# Nanobody mutations against GABA type A receptor associated protein like 1

Target, GABA type A receptor associated protein like 1: LRSIMKFQYKEDHPFEYRKKEGEKIRKKYPDRVPVIVEKAPKARVPDLDKRKYLVPSDLTVGQFYFLIRKRIHLRPEDALFFFVNNTIPPTSATMGQLYEDNHEEDYFLYVAYSDESVYGK

Starting nanobody, numbered sequentially: QVQLQESGGGLVQAGGSLRLSCAASGSTFGIAIMGWYRQAPGKQRELVAAISIEGLTEYANSVKGRFTISRDNAANTVYLQMNSLKPEDTAVYYCNVVKEDPDGIKSMYWGQGTQVTVSS

Predicted starting complex, target first:
């Protein structure tokens, strides 16, 4: 099934703007990948103050998870899940591999986060 | 710039133990994650273990239960205790830190690497 995930970044910016920006970032920072991170609908966790991130390709999904938890001030016992194309990515994958497998045609990787293990709940 | 100084590598028999250390100095403000990666000849560099400033840990599946990562935040130093070593653990081990810049760009800094060789 195709992704049904919703991202405000896409609503705020037309495709051609996003594509030009993604291409520019990839040229300027070839060792990093551009990632959009937004709270899933109905999630009971704080919003991020920033949704566009430039992350090193060698950073693992698990390490990125630590950084997001810190930025939204979660306690260690608080649940947090990432979703990419309606799938929870493995923590051992690098952000570079996740990007290569899942980036959209605008050259961004889209990640949603939630306190629930099912997107949109 | 962050400078990383590693120690503790070497040659050890299978089943043995080693303890790696890495101290970060220089521009250490904003270091959020410290860890260890390894690279064997002809293979891609892979995460071995990482530890956040809050103490959250991540381990590669191949080392869980055998390796323990810890850090001393005041000293900006990370340790990797490697027990029950196997020949497949043979690799160059790289200390790594992840630093958050004020503008939101995440940067990784790498040590020079230390050889760990596990003989049968």
């Amino acid at each position: 099934l195709r992704s049904i995930m919703k991202f405000q970044y896409k609503e705020d910016h037309p495709f051609e703007y996003r594509k030009k920006e993604g291409e520019k970032i990839r040229k300027k920072y070839p060792d990093r990948v551009p990632v959009i991170v937004e709270k899933a609908p109905k999630a009971r966790v704080p919003d991020l103050d920033k949704r566009k991130y430039l992350v090193p390709s060698d950073l693992t999904v698990g390490q990125f998870y630590f950084l997001i938890r810190k930025r939204i001030h979660l306690r260690p016992e608080d649940a947090l899940f990432f979703f990419v194309n309606n799938t929870i990515p493995p923590t051992s994958a690098t952000m570079g591999q996740l990007y290569e497998d899942n980036h959209e045609e605008d050259y961004f990787l889209y990640v949603a986060y939630s306190d629930e293990s099912v997107y949109g709940k | 710039q962050v400078q990383l100084q590693e120690s503790g590598g070497g040659l050890v028999q299978a089943g043995g133990s080693l303890r790696l250390s890495c101290a970060a100095s220089g521009s250490t403000f904003g270091i959020a994650i410290m860890g260890w990666y390894r690279q064997a000849p002809g293979k891609q560099r892979e995460l071995v273990a990482a530890i956040s400033i809050e103490g959250l840990t991540e381990y590669a599946n191949s080392v869980k239960g055998r390796f323990t990562i810890s850090r001393d935040n005041a000293a900006n130093t990370v340790y990797l205790q490697m027990n029950s070593l196997k020949p497949e653990d043979t690799a160059v081990y790289y200390c790594n830190v992840v630093k958050e810049d004020p503008d939101g760009i995440k940067s990784m800094y790498w040590g020079q690497g230390t050889q760990v060789t596990v003989s049968s």

All structures and binding changes here are computed predictions rather than measurements.

## Candidate 1: N96R, V98T

In the binder's CDR3, N96 grazes target Q63 and V98 rests against target L59. According to the prediction, the variant binds far worse than the starting design, which remains the reference.

R96 forms a salt bridge to target D58 and a hydrogen bond to Q63, but T98 only brushes L59, and binder M108 leaves D58. Weakened nonpolar packing may outweigh the new bonds, though neither mutation is tested alone.

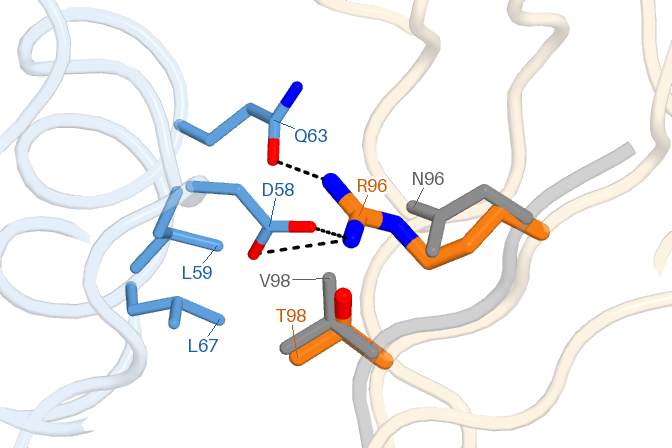
N96R and V98T near target D58, L59 and Q63, with old side chains gray, new ones orange and target residues blue. In every panel, a dashed line is a polar contact in that particular model; some don't hold up in repeat predictions, and the text doesn't count them.

## Candidate 2: E58Q

Binder E58, in CDR2, hydrogen-bonds to target T60 and the Q63 backbone and lies against G62 and F66. There is reason to expect that E58Q strengthens binding, and it becomes the reference.

Q58 keeps target T60 and F66 and now bonds to the T91 backbone. An amide can both donate and accept hydrogen bonds, and probably costs less to bury here than a carboxylate.

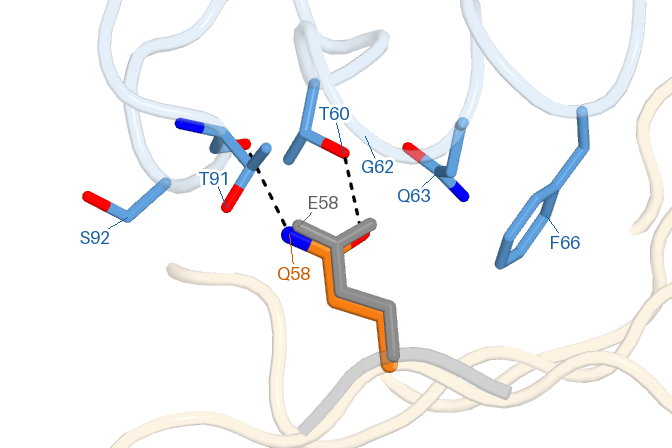
E58Q near target T60, Q63, F66 and T91.

## Candidate 3: E100T

In the reference, CDR3 residue E100 touches L67 and forms a salt bridge with K70 on the target helix. With E100T in place, the binder is predicted to hold the target about as before, so the reference stays.

T100 keeps the L67 contact and gives up the salt bridge, suggesting that this charge pair adds little.

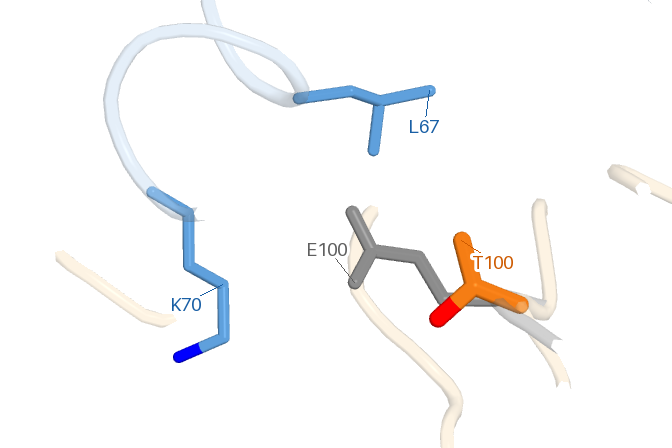
E100T beside target L67 and K70.

## Candidate 4: V98P

Binder V98 sits against L59 in a target loop. In a word, the prediction for V98P is worse, and valine stays.

P98 still touches L59, but further along CDR3, G104 loses its backbone hydrogen bond with target L54. Proline restricts the backbone and lacks an amide hydrogen, so it may distort the loop from its base.

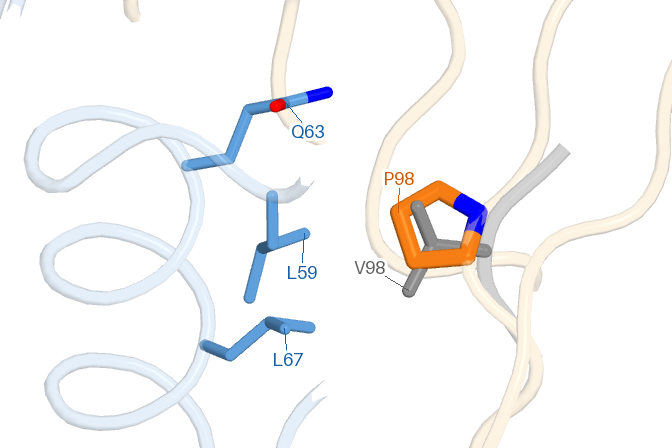
V98P near target L59, Q63 and L67.

## Candidate 5: K106R

The backbone of CDR3 residue K106 bonds to target R32 and L54. Its side chain lies against target Y53, P56 and L67, near the like charge of R71. So, K106R versus the reference: predicted binding is about the same, and the mutation is dropped.

R106 retains only the R32 bond, and binder G104 also releases target L54. The contacts do not explain why these losses cost so little, though leaving R71 may ease repulsion.

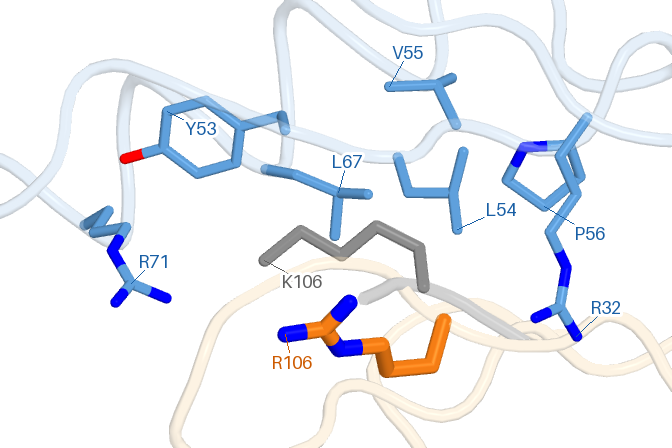
K106R near target R32, L54, P56, L67 and R71.

## Candidate 6: E100D, G104F

Binder E100 meets target L67 and K70, while G104 pairs backbone to backbone with target strand residue L54. The model predicts that this variant binds better than the reference, and both mutations carry forward.

D100 forms salt bridges with target K70 and R71. F104 nestles among target Y53, V55, F64, L67 and R71, while binder positions 104 and 106 lose their L54 bonds. Covering this largely hydrophobic patch could repay that loss, but either mutation may be responsible.

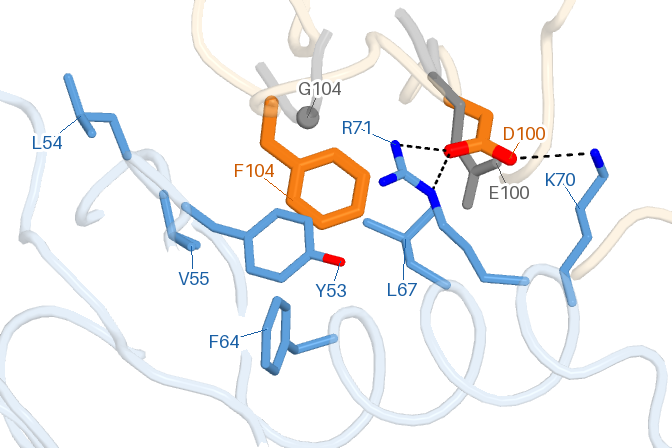
E100D and G104F near target F64, L67, K70 and R71, with the old binder laid onto the new pose.

## Candidate 7: L56T, I105V

L56 in CDR2 leans on target F66 and P76. I105 in CDR3 touches target L54 and bonds through its backbone to R32. This pair can be expected to weaken binding, and is set aside.

V105 preserves both interactions. T56 makes no lasting contact, and binder Q58 also leaves target F66. Poorer cover of that aromatic ring by the shorter, polar threonine is the likelier cause, although it is not isolated.

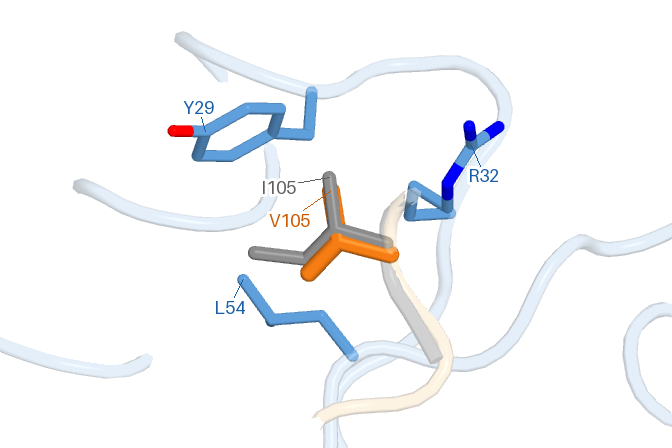
I105V near target Y29, R32 and L54.

## Candidate 8: K106I

With F104 present, binder K106 only skims target R32. Once isoleucine replaces it, modelled binding is essentially unchanged, and the reference stands.

I106 makes backbone bonds to target R32 and L54 and settles against P56, F64 and L67. Meanwhile, the salt bridges from binder R45 to target D58 and binder D100 to target K70 disappear. Gains and losses may cancel, and F104 already covers F64 and L67 in the reference.

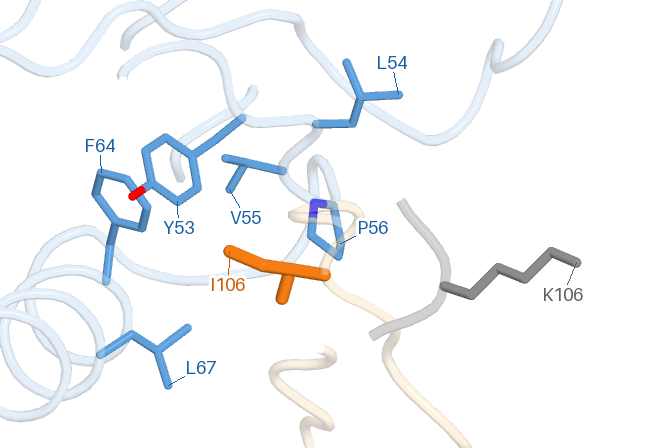
K106I near target L54, P56, F64 and L67, with the old binder laid onto the new pose.

## Candidate 9: A50R, T57V, D101G

In CDR2, A50 sits against target Q63 and T57 grazes F66. In CDR3, the D101 backbone bonds to target R71. The computed verdict, in short, is far worse, and nothing carries forward.

The model cannot place this variant reliably, so its contacts are unknown. Arginine may be too large for the space alanine occupies, but the other mutations could contribute.

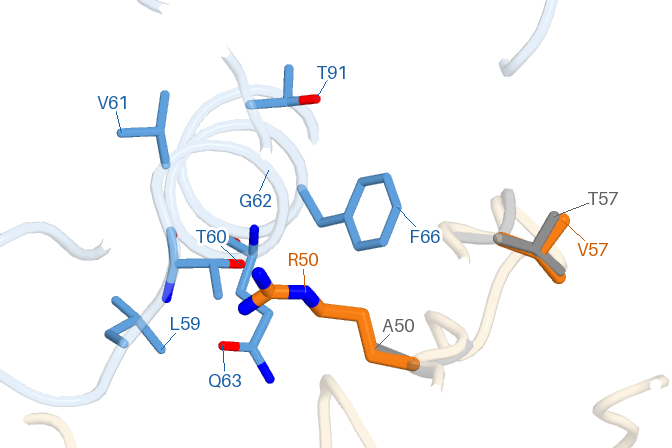
A50R and T57V near target T60, Q63 and F66, with the variant laid onto the earlier design's pose.

## Candidate 10: N96R, F104Y

Binder N96 lightly touches target Q63, and F104 occupies the patch around target V55, F64 and L67. Set against the reference, the variant is predicted to bind more weakly and is not kept.

R96 pairs with target D58 while binder R45 loses that partner, so one salt bridge merely replaces another. Y104 hydrogen-bonds to target R71 but lacks the V55 and F64 contacts. Both N96R candidates also show reduced contact between position 98 and target L59, hinting that arginine disturbs its neighbour.

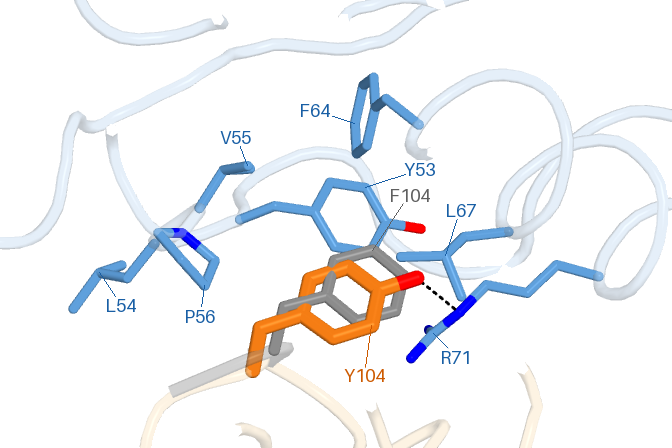
F104Y near target Y53, V55, F64, L67 and R71.

## Candidate 11: F29S, F104G, K106I

F29 in CDR1 has no persistent target contact, F104 covers the hydrophobic patch, and K106 skims target R32. According to the prediction, the variant binds better, and it becomes the reference.

S29 also stays clear of the target. G104 and I106 both pair with the target L54 backbone, and I106 reaches P56, F64 and L67. Binder S107 regains a hydrogen bond to target R32. Since K106I alone is neutral, isoleucine may help only once the competing F104 ring is gone, though F29S could also contribute.

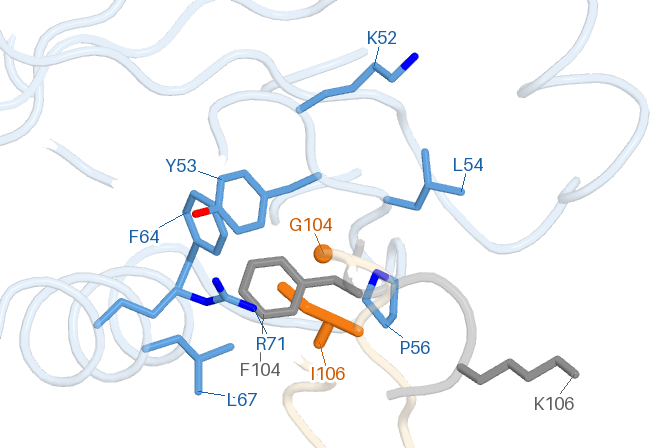
F104G and K106I near target L54, P56, F64 and L67, with the old binder laid onto the new pose.

## Candidate 12: G104I

Binder G104 contributes a backbone bond to target L54. There is reason to expect weaker binding from G104I, so glycine stays.

I104 keeps that bond and adds contact with target K50 and K52, so lost contacts do not explain the result. With I106 in the hydrophobic patch, a branched side chain here may strain the loop for little return.

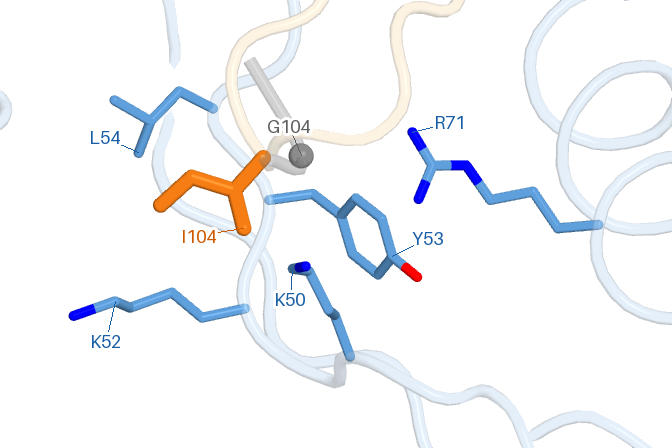
G104I near target K50, K52 and L54.

## Candidate 13: D100L, G104Y, I106P

Binder D100 touches target L67 and pairs with R71. G104 and I106 bond to target L54, with I106 also against P56, F64 and L67. With these mutations in place, the binder is predicted to grip more loosely, and the reference holds.

L100 lies against target L67 and K70 without a salt bridge, and Y104 rests on target R71. P106 loses target F64, and the L54 bonds vanish. Proline cannot donate a backbone hydrogen bond, so broken strand pairing is a plausible contributor.

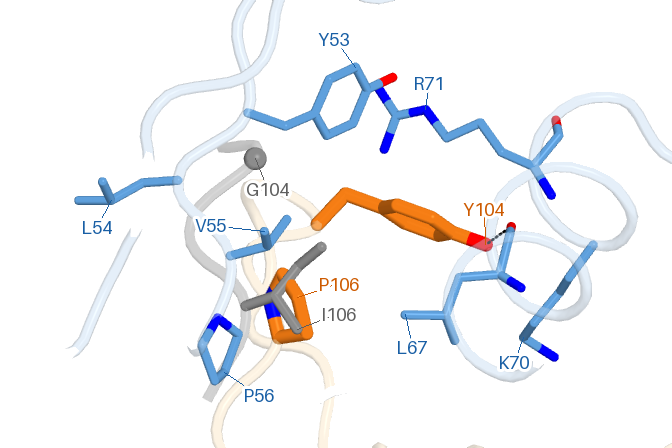
G104Y and I106P near target L54, P56, L67 and R71.

## Candidate 14: T57S

Binder T57 makes only glancing contact with target F66. One word sums up the prediction for T57S: neutral. The reference is unchanged.

S57 brushes F66 just as lightly, so the missing methyl group probably does little at the interface.

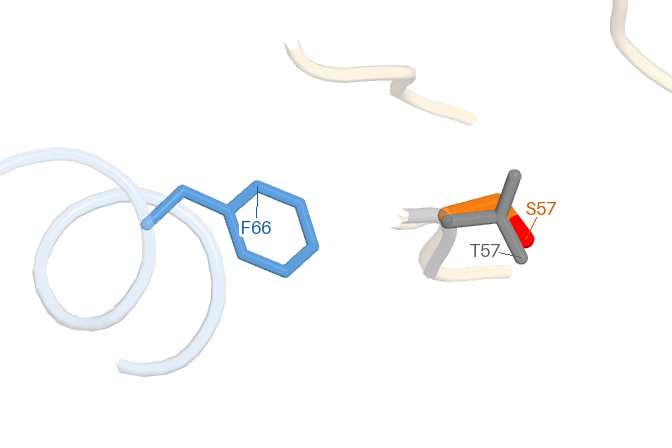
T57S beside target F66.

## Candidate 15: G104Y, I106E

Binder G104 and I106 pair with target L54, and I106 lies against P56, F64 and L67. So, this variant versus the reference: predicted binding is weaker, and neither mutation is kept.

The backbone pairing survives. Y104 hydrogen-bonds to target D49 and touches K50, Y53 and R71, while E106 forms a salt bridge with R71 but loses F64. Placing a carboxylate in hydrophobic surroundings may cost more than these bonds return, and tyrosine may share the blame.

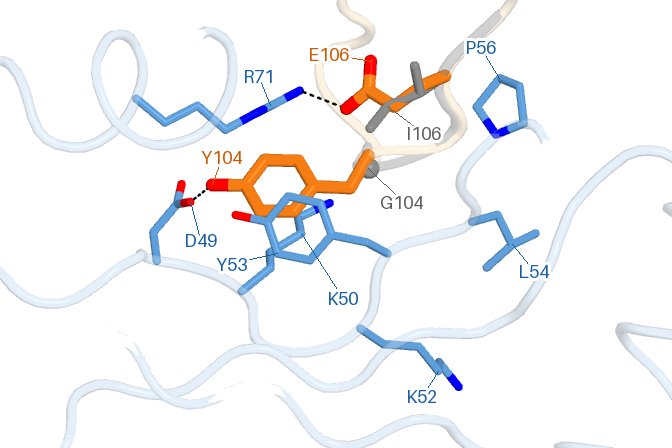
G104Y and I106E near target D49, K50, L54 and R71.

## What the target wants

The best design is candidate 11, carrying F29S, E58Q, E100D and K106I. It is predicted to bind far better than the start, with a confidently modelled interface.

Final sequence: QVQLQESGGGLVQAGGSLRLSCAASGSTSGIAIMGWYRQAPGKQRELVAAISIEGLTQYANSVKGRFTISRDNAANTVYLQMNSLKPEDTAVYYCNVVKDDPDGIISMYWGQGTQVTVSS

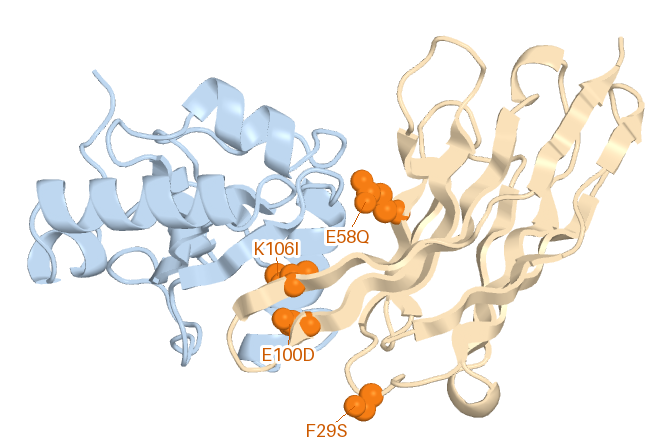
The final complex, with the target pale blue, the binder pale orange and side chains that differ from the start as orange spheres.

The predictions favor a CDR3 that pairs with the target strand at L54 and covers the patch at P56, F64 and L67. Glycine at binder 104 with isoleucine at 106 does this best. Phenylalanine at 104 offers another route to the patch, but combining it with I106 brings no predicted gain.

Around the target helix, they favor neutral glutamine at binder 58, hydrophobic I33 and L56 against target F66, and small A50 against Q63. Binder V98 and M108 supply nonpolar cover for target L59, while framework Y37 and R45 engage target D58. Binder D100 pairs with target R71, although threonine does as well as glutamate at that position, so charge may be optional.

Proline at binder 98 and isoleucine at 104 beside I106 each weaken predicted binding. Arginine at 50 or 96, threonine at 56 or 98, tyrosine at 104, and proline or glutamate at 106 are also suspect, though each is tested only in combination. New salt bridges do not reliably help when hydrophobic contact is lost along the way.